Fitting a minibinder to a cupin domain

A tryptophan stands out on one strand of the target, a cupin domain-containing protein from Lachnospiraceae. A proline and a threonine lead up to it, and an acidic loop lies nearby. An 85-residue helical minibinder was modelled against this surface and mutated, each candidate being made from, and compared with, the best so far, called the working design. All structures and effects on binding here are computed predictions, not measurements.

Target sequence: MVMDKYVWVRRPGEQQKVLLETCPTWEHDPDQWTCSDEAEEESFLVVEGRAYVELRDGTRFRFSAGDLVTFPVHKAGDWTWVVEEKIKKHYIYNLDK

Starting binder: NELERLREKYIISAVDRFIERVKNRPVLQKWEKTQARSLIATLLENIGKSEAYAEAYIRLALFMYKIHKKQGDDEEALYYLRLLQ

A model of the two together, with the target as the first chain:
């Protein structure tokens, strides 16, 4: 079985959307930075803006308003965040656990 | 009710995950500082709803005070210290 451990971008189910819309928010103006170590899976619903993450091999995962995004467990430097339009998201750890 | 219990669980988890992620960092990045401020605001909005929110508010504020003092950011440390008064 081939495991996809990279970023997963999809549209949320209705229950996921309801839950995520009540979760903590985070927002950031256009900028870029490299990711930190993260020991747990993060899922977030983007409600405004657009961004992408770029892996070391140049692969990009883009997301924007309406997308549900899941970041796997990762290490510092695995990707670079690039915010193209001020992004606002609701986030949660271990959504499917 | 059940949605509120899940919301509380996930907010508290976000606080604990944030602390765990940054506790050994030599310098906080801008997005991390922004995340901490957003969590404080969320906790404050909910602080009267349960002791778990109040406890997490104090826990995060104290942690942020200590880490900013350790890193020499006295202005940011003062912000969090005032939240504890």

At the start, the binder's first helix touched the target from Leu19 to Pro24, crossed Tyr91 to Tyr93, and offered two arginines to the acidic loop. Its second helix lay along the strand bearing that tryptophan, Trp26.

R25D was worth a look, because it was predicted to impair binding severely. Arg25, in a binder loop, had hydrogen-bonded to the target's Ser36, and with aspartate there the binder could not be placed reliably. A short acid may be a poor substitute for arginine so near the target's Asp37 and Glu38.

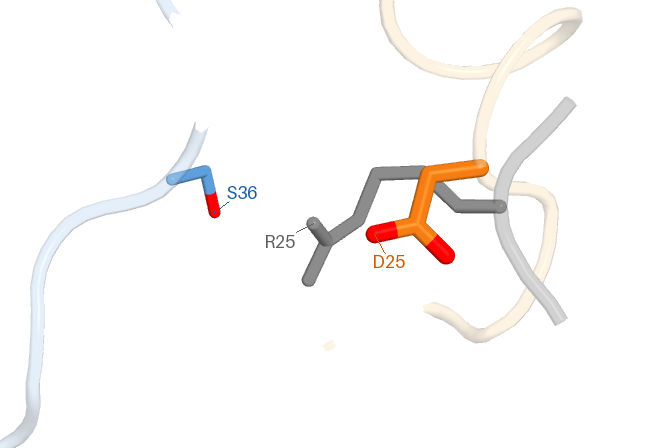
R25D beside the target's Ser36, with the old side chain gray, the new one orange and target residues blue. In every panel, a dashed line is a polar contact in that particular model; the text counts only contacts that most of the models share.

The I11M/Q29T candidate's affinity was estimated to be far lower than the working design's. Ile11 in the first helix had rested against the target's Pro24, while the binder's loop residue Gln29 only grazed target residues Trp33, Thr34 and Ser36. No convincing complex emerged, and the two mutations' effects could not be separated.

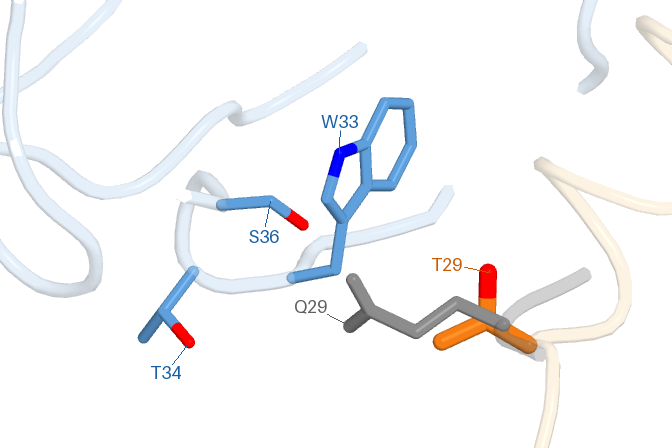
Q29T laid onto the earlier design's pose, near the target's Trp33, Thr34 and Ser36.

My read on R5E: probably no real difference in predicted affinity. Neither side chain at this first-helix position kept contact with the target, which may be why reversing the charge was tolerated. The mutation was not kept.

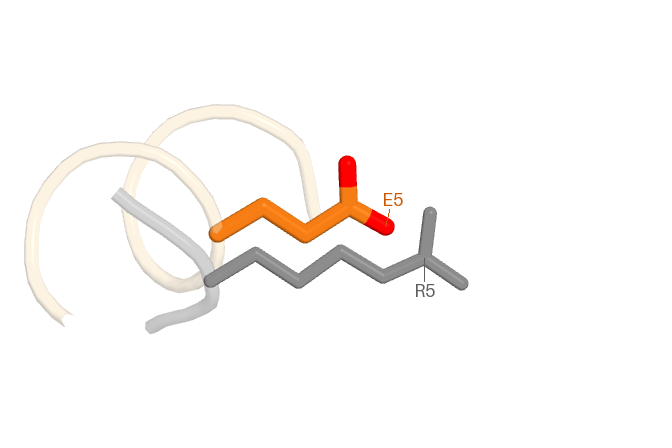
R5E, with no target residue close enough to draw.

K30S/W31G deserved a look, as it sharply weakened modelled binding. In the second helix, Lys30 had leaned on the target's His28, and Trp31 had packed against the target's Trp26 and Trp33 while making a backbone hydrogen bond to Trp26. Trimming both side chains left the binder's position uncertain, though neither could be blamed alone.

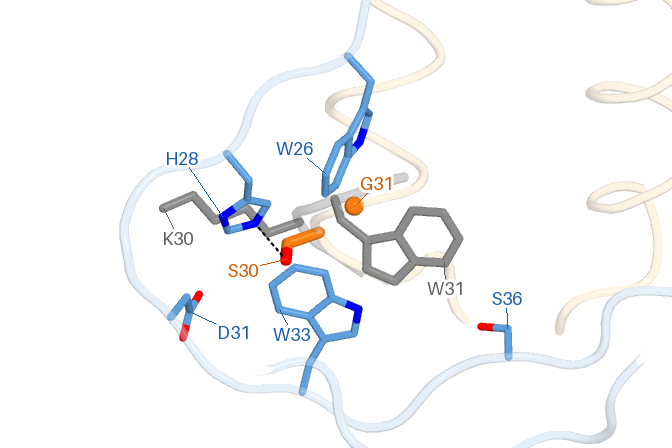
K30S/W31G with the target's Trp26, His28, Asp31, Trp33 and Ser36.

For E32W, estimated affinity fell far below the working design's. Glu32 in the second helix had hydrogen-bonded to the target's Ser36, and the candidate had no dependable pose. A bulky indole may fit badly where a carboxylate met a small polar residue.

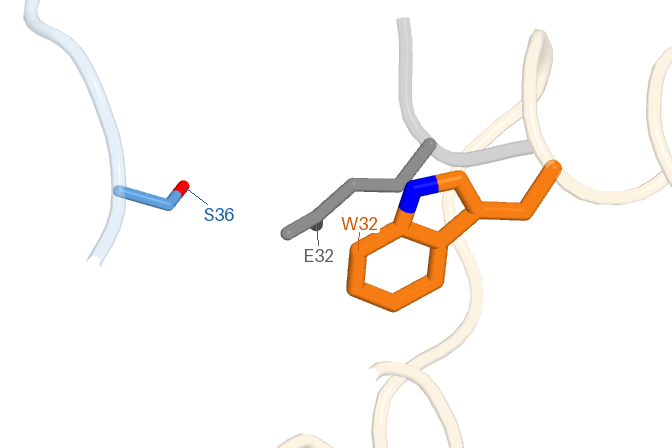
E32W beside the target's Ser36.

My read on R17Q was that predicted affinity probably stayed about the same. Arg17 in the first helix gave up a salt bridge to the target's Glu40, but glutamine still packed against Glu40 and Tyr93 and added a hydrogen bond to the target's Glu38. The trade seemed even, and Arg17 stayed.

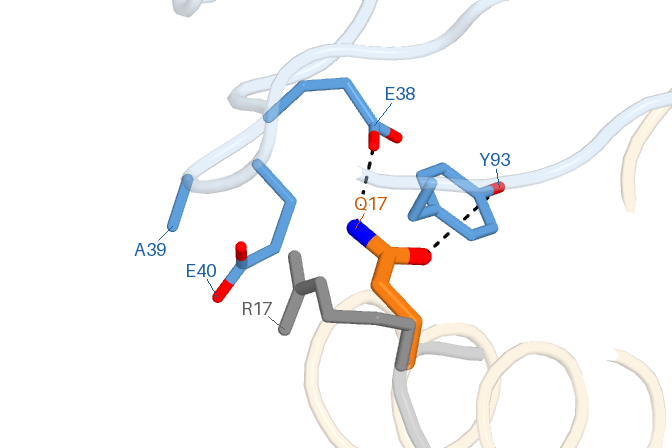
R17Q with the target's Glu38, Ala39, Glu40 and Tyr93.

R17Q/R25H merited a look, because it was expected to impair binding. It replaced the binder arginines that had reached the target's Glu40 and Ser36, and no trustworthy pose resulted. Since R17Q alone had changed little, suspicion fell on R25H or the combination. Histidine, like aspartate, lacks arginine's reach and dependable positive charge.

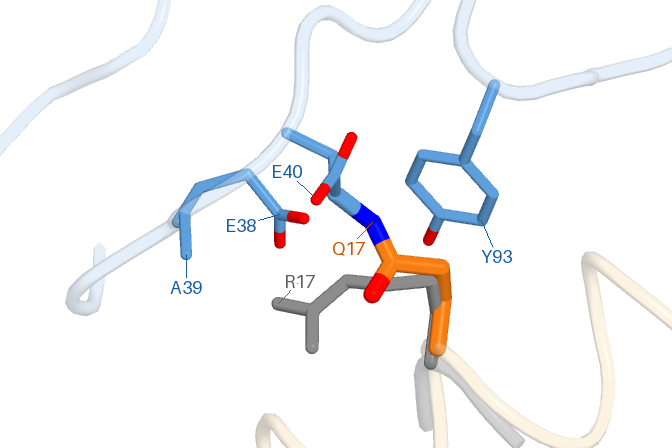
The R17Q part of R17Q/R25H, with the target's Glu38, Ala39, Glu40 and Tyr93.

The L3R candidate's affinity was estimated to be much lower than the working design's. Leu3, early in the first helix, had made no lasting target contact, yet with arginine the binder's placement became unreliable. The contacts did not explain this.

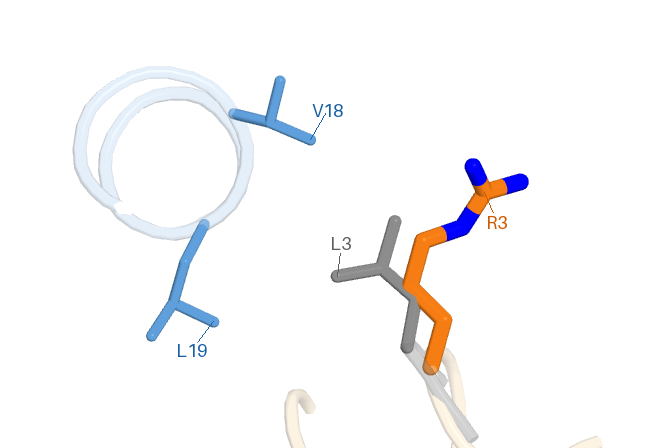
L3R laid onto the earlier design's pose, near the target's Val18 and Leu19.

My read on T42D/I58V: probably a large gain in predicted affinity. Thr42 in the second helix had no steady partner, whereas Asp42 packed against the target's Pro24 and Thr25 and hydrogen-bonded to both the backbone and side chain of Thr25. A carboxylate suits such a spot, since it can accept bonds from an amide and a hydroxyl at once. Position 58, in the third helix, held no contact before or after.

Elsewhere, the binder's Leu3 met the target's Val18, its Arg7 bonded to the backbone of Glu21, and its Ser38 switched from the backbone of Thr25 to that of Glu27. The binder's Arg25 lost its bond to Ser36, and its Gln35 stopped packing against Tyr91. Both mutations entered the working design.

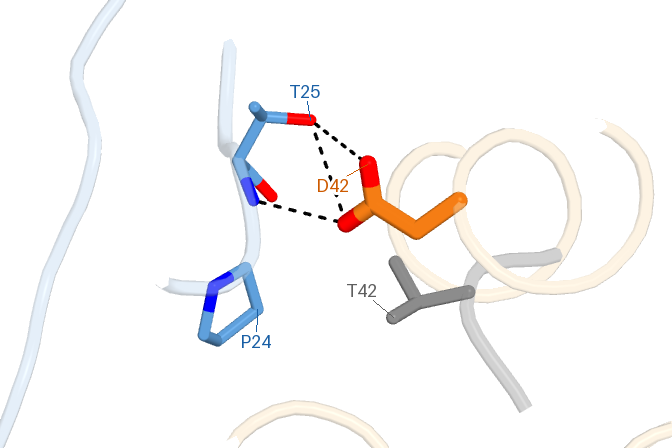
T42D with the target's Pro24 and Thr25.

Q29N/K30N was worth examining, because it badly impaired predicted binding. The binder's Gln29 had by now bonded to the target's Ser36, and its Lys30 touched His28 and formed a salt bridge with the target's Asp31. Asparagine is shorter than either and uncharged, which may be why no clear pose was found.

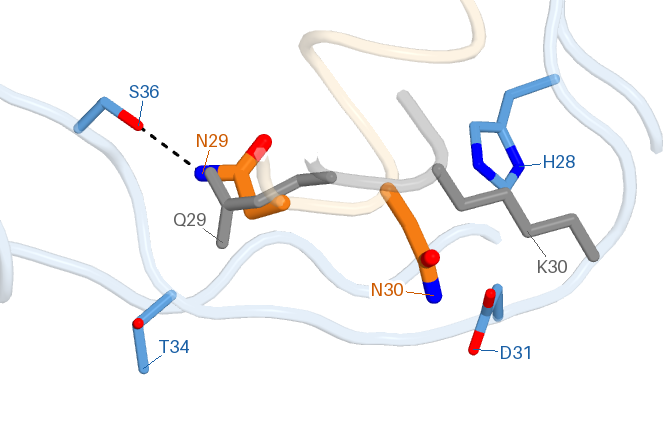
Q29N/K30N with the target's His28, Asp31, Thr34 and Ser36.

The affinity computed for R7H/Q29L was far below the working design's. The binder's Arg7 had bonded to the target's Glu21 backbone and lain against Thr22, while leucine at binder position 29 had no polar group to offer Ser36. The complex could not be modelled with confidence, and either mutation might have been responsible.

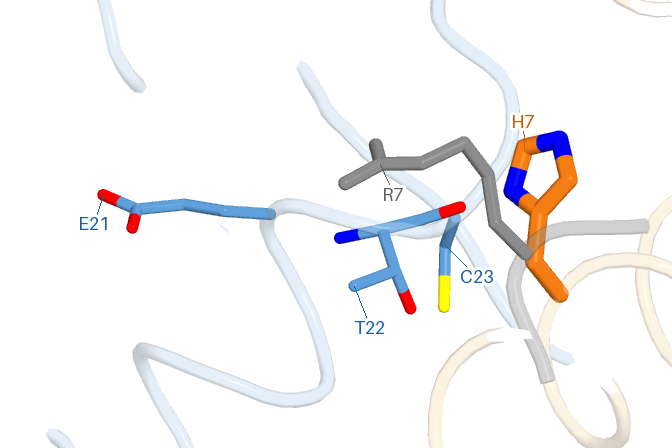
R7H with the target's Glu21, Thr22 and Cys23.

My read on D42T: probably a large loss in predicted affinity. The restored threonine only brushed the target's Pro24 and made neither bond to Thr25. The binder's Ser38 returned to the Thr25 backbone, and its Leu3 and Arg7 lost their new contacts. Because Val58 remained, this reversal singled out Asp42 as necessary for the earlier gain, and the aspartate stayed.

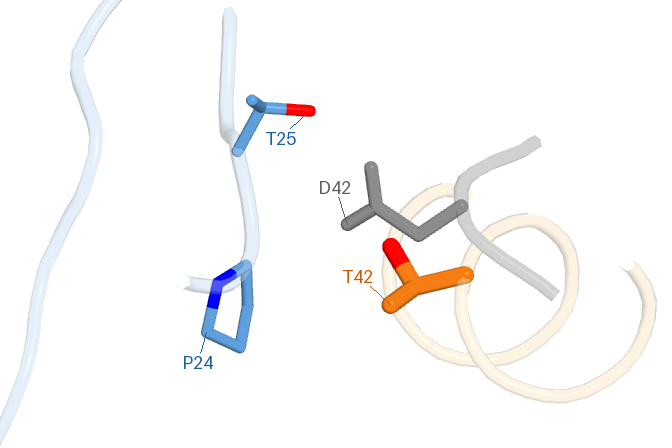
D42T with the target's Pro24 and Thr25.

T34S deserved a look, as it improved modelled binding. The binder's Thr34, in the second helix, had packed against the target's His28; serine instead hydrogen-bonded to the backbone of the target's Glu27. Dropping the methyl group may have let the hydroxyl approach the strand. This candidate became the working design.

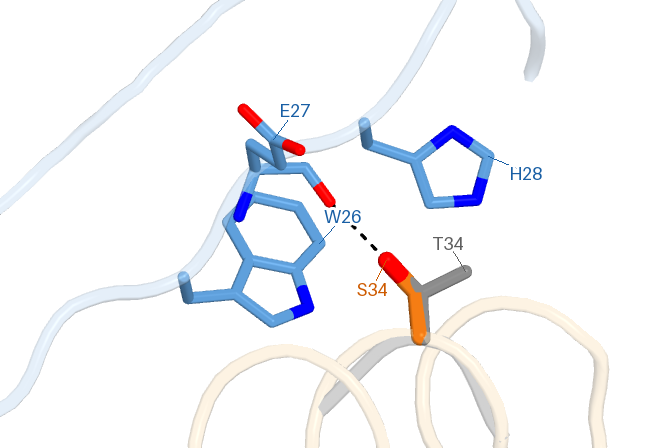
T34S with the target's Trp26, Glu27 and His28.

The W31G candidate's affinity was estimated to be close to the working design's. Glycine lost the packing against the target's Trp33 but kept the backbone bond to Trp26, which needs no side chain. The binder's Lys30 shifted its packing from His28 to Asp31, and its Arg25 gained bonds to the target's Ser36 and Asp37 backbone, perhaps compensating. The earlier K30S/W31G result may therefore have reflected the missing lysine, or a less forgiving starting design. Trp31 was retained.

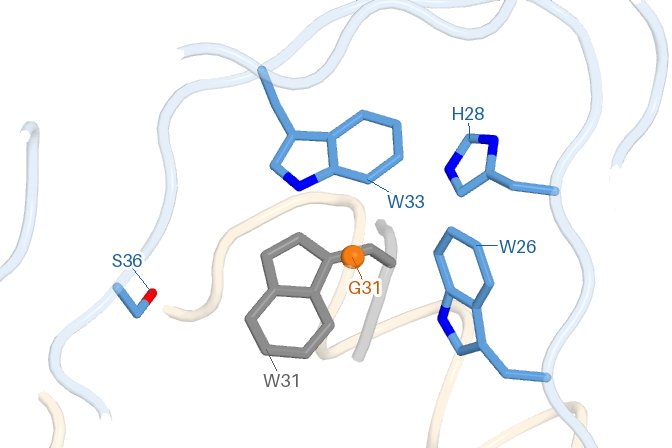
W31G with the target's Trp26, His28, Trp33 and Ser36.

My read on R7H alone was a probable loss in predicted affinity. Histidine still lay against the target's Thr22, but bonded to that residue's backbone instead of Glu21's. Farther off, the binder's Asp42 stopped packing against Pro24, suggesting that the shorter side chain altered how the binder sat.

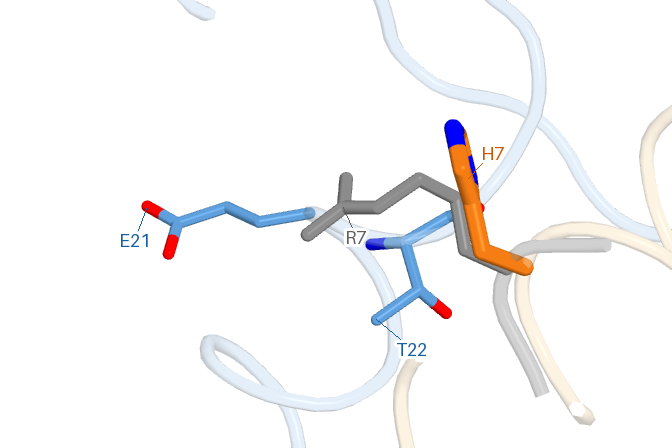
R7H with the target's Glu21 and Thr22.

R7E merited a look, because it too was expected to weaken binding. Glutamate touched the target's Thr22 but could not donate a hydrogen bond to the Glu21 backbone, and the binder's Asp42 again lost its packing against Pro24. As histidine had also fallen short, the missing arginine bond seemed a better explanation than charge repulsion alone.

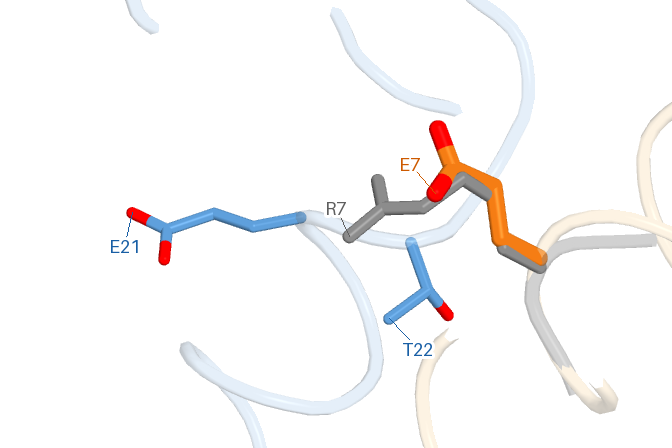
R7E with the target's Glu21 and Thr22.

The S38K candidate's estimated affinity was far lower than the working design's. Ser38 in the second helix had bonded to the target's Glu27 backbone; lysine instead bonded to and packed against Thr25. The binder's Ala14, Arg17 and Arg21 gained contacts, but its Leu3 and Arg7 lost their hold on the target's Val18, Glu21 and Thr22. The long side chain apparently could not fit without shifting the binder, and serine stayed.

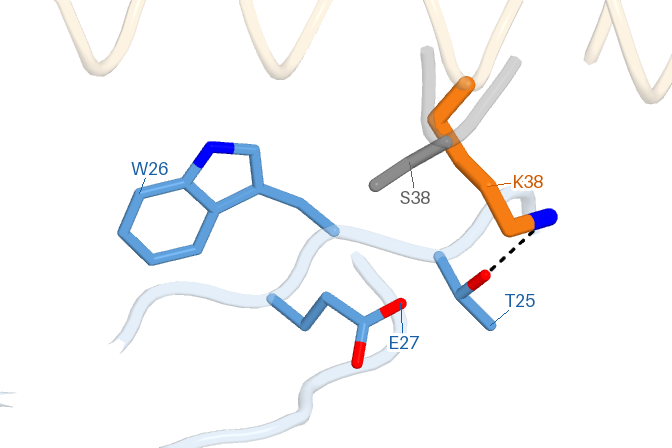
S38K with the target's Thr25, Trp26 and Glu27.

The best design overall carried T34S/T42D/I58V. It was predicted to bind far better than the start, with a confidently modelled interface.

Final binder: NELERLREKYIISAVDRFIERVKNRPVLQKWEKSQARSLIADLLENIGKSEAYAEAYVRLALFMYKIHKKQGDDEEALYYLRLLQ

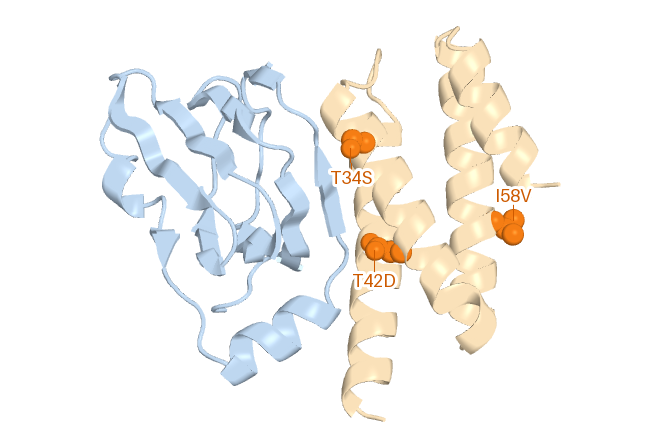
The final complex, with the target pale blue, the binder pale orange and the side chains changed by T34S/T42D/I58V as orange spheres.

For this target, the predictions favored a second helix that hydrogen-bonds along the strand around Trp26: aspartate at binder position 42 for the target's Thr25, small serines at 34 and 38 for the Glu27 backbone, and a backbone bond from position 31, whose side chain seemed dispensable once the others were present. On the first helix they favored arginine at 7 for the target's Glu21 backbone, and retained nonpolar packing from Leu3, Tyr10, Ile11 and Ala14 along the target's Val18 to Pro24 stretch.

Facing the target's Asp31 and acidic loop, they favored long polar or charged side chains at binder positions 17, 21, 25, 29, 30 and 32, although 21 was never varied and 29 and 30 changed only in double mutations. They argued against bulky replacements at 32 or 38, arginine at 3, threonine at 42, and trading the arginine at 7 or 25 for something shorter or acidic.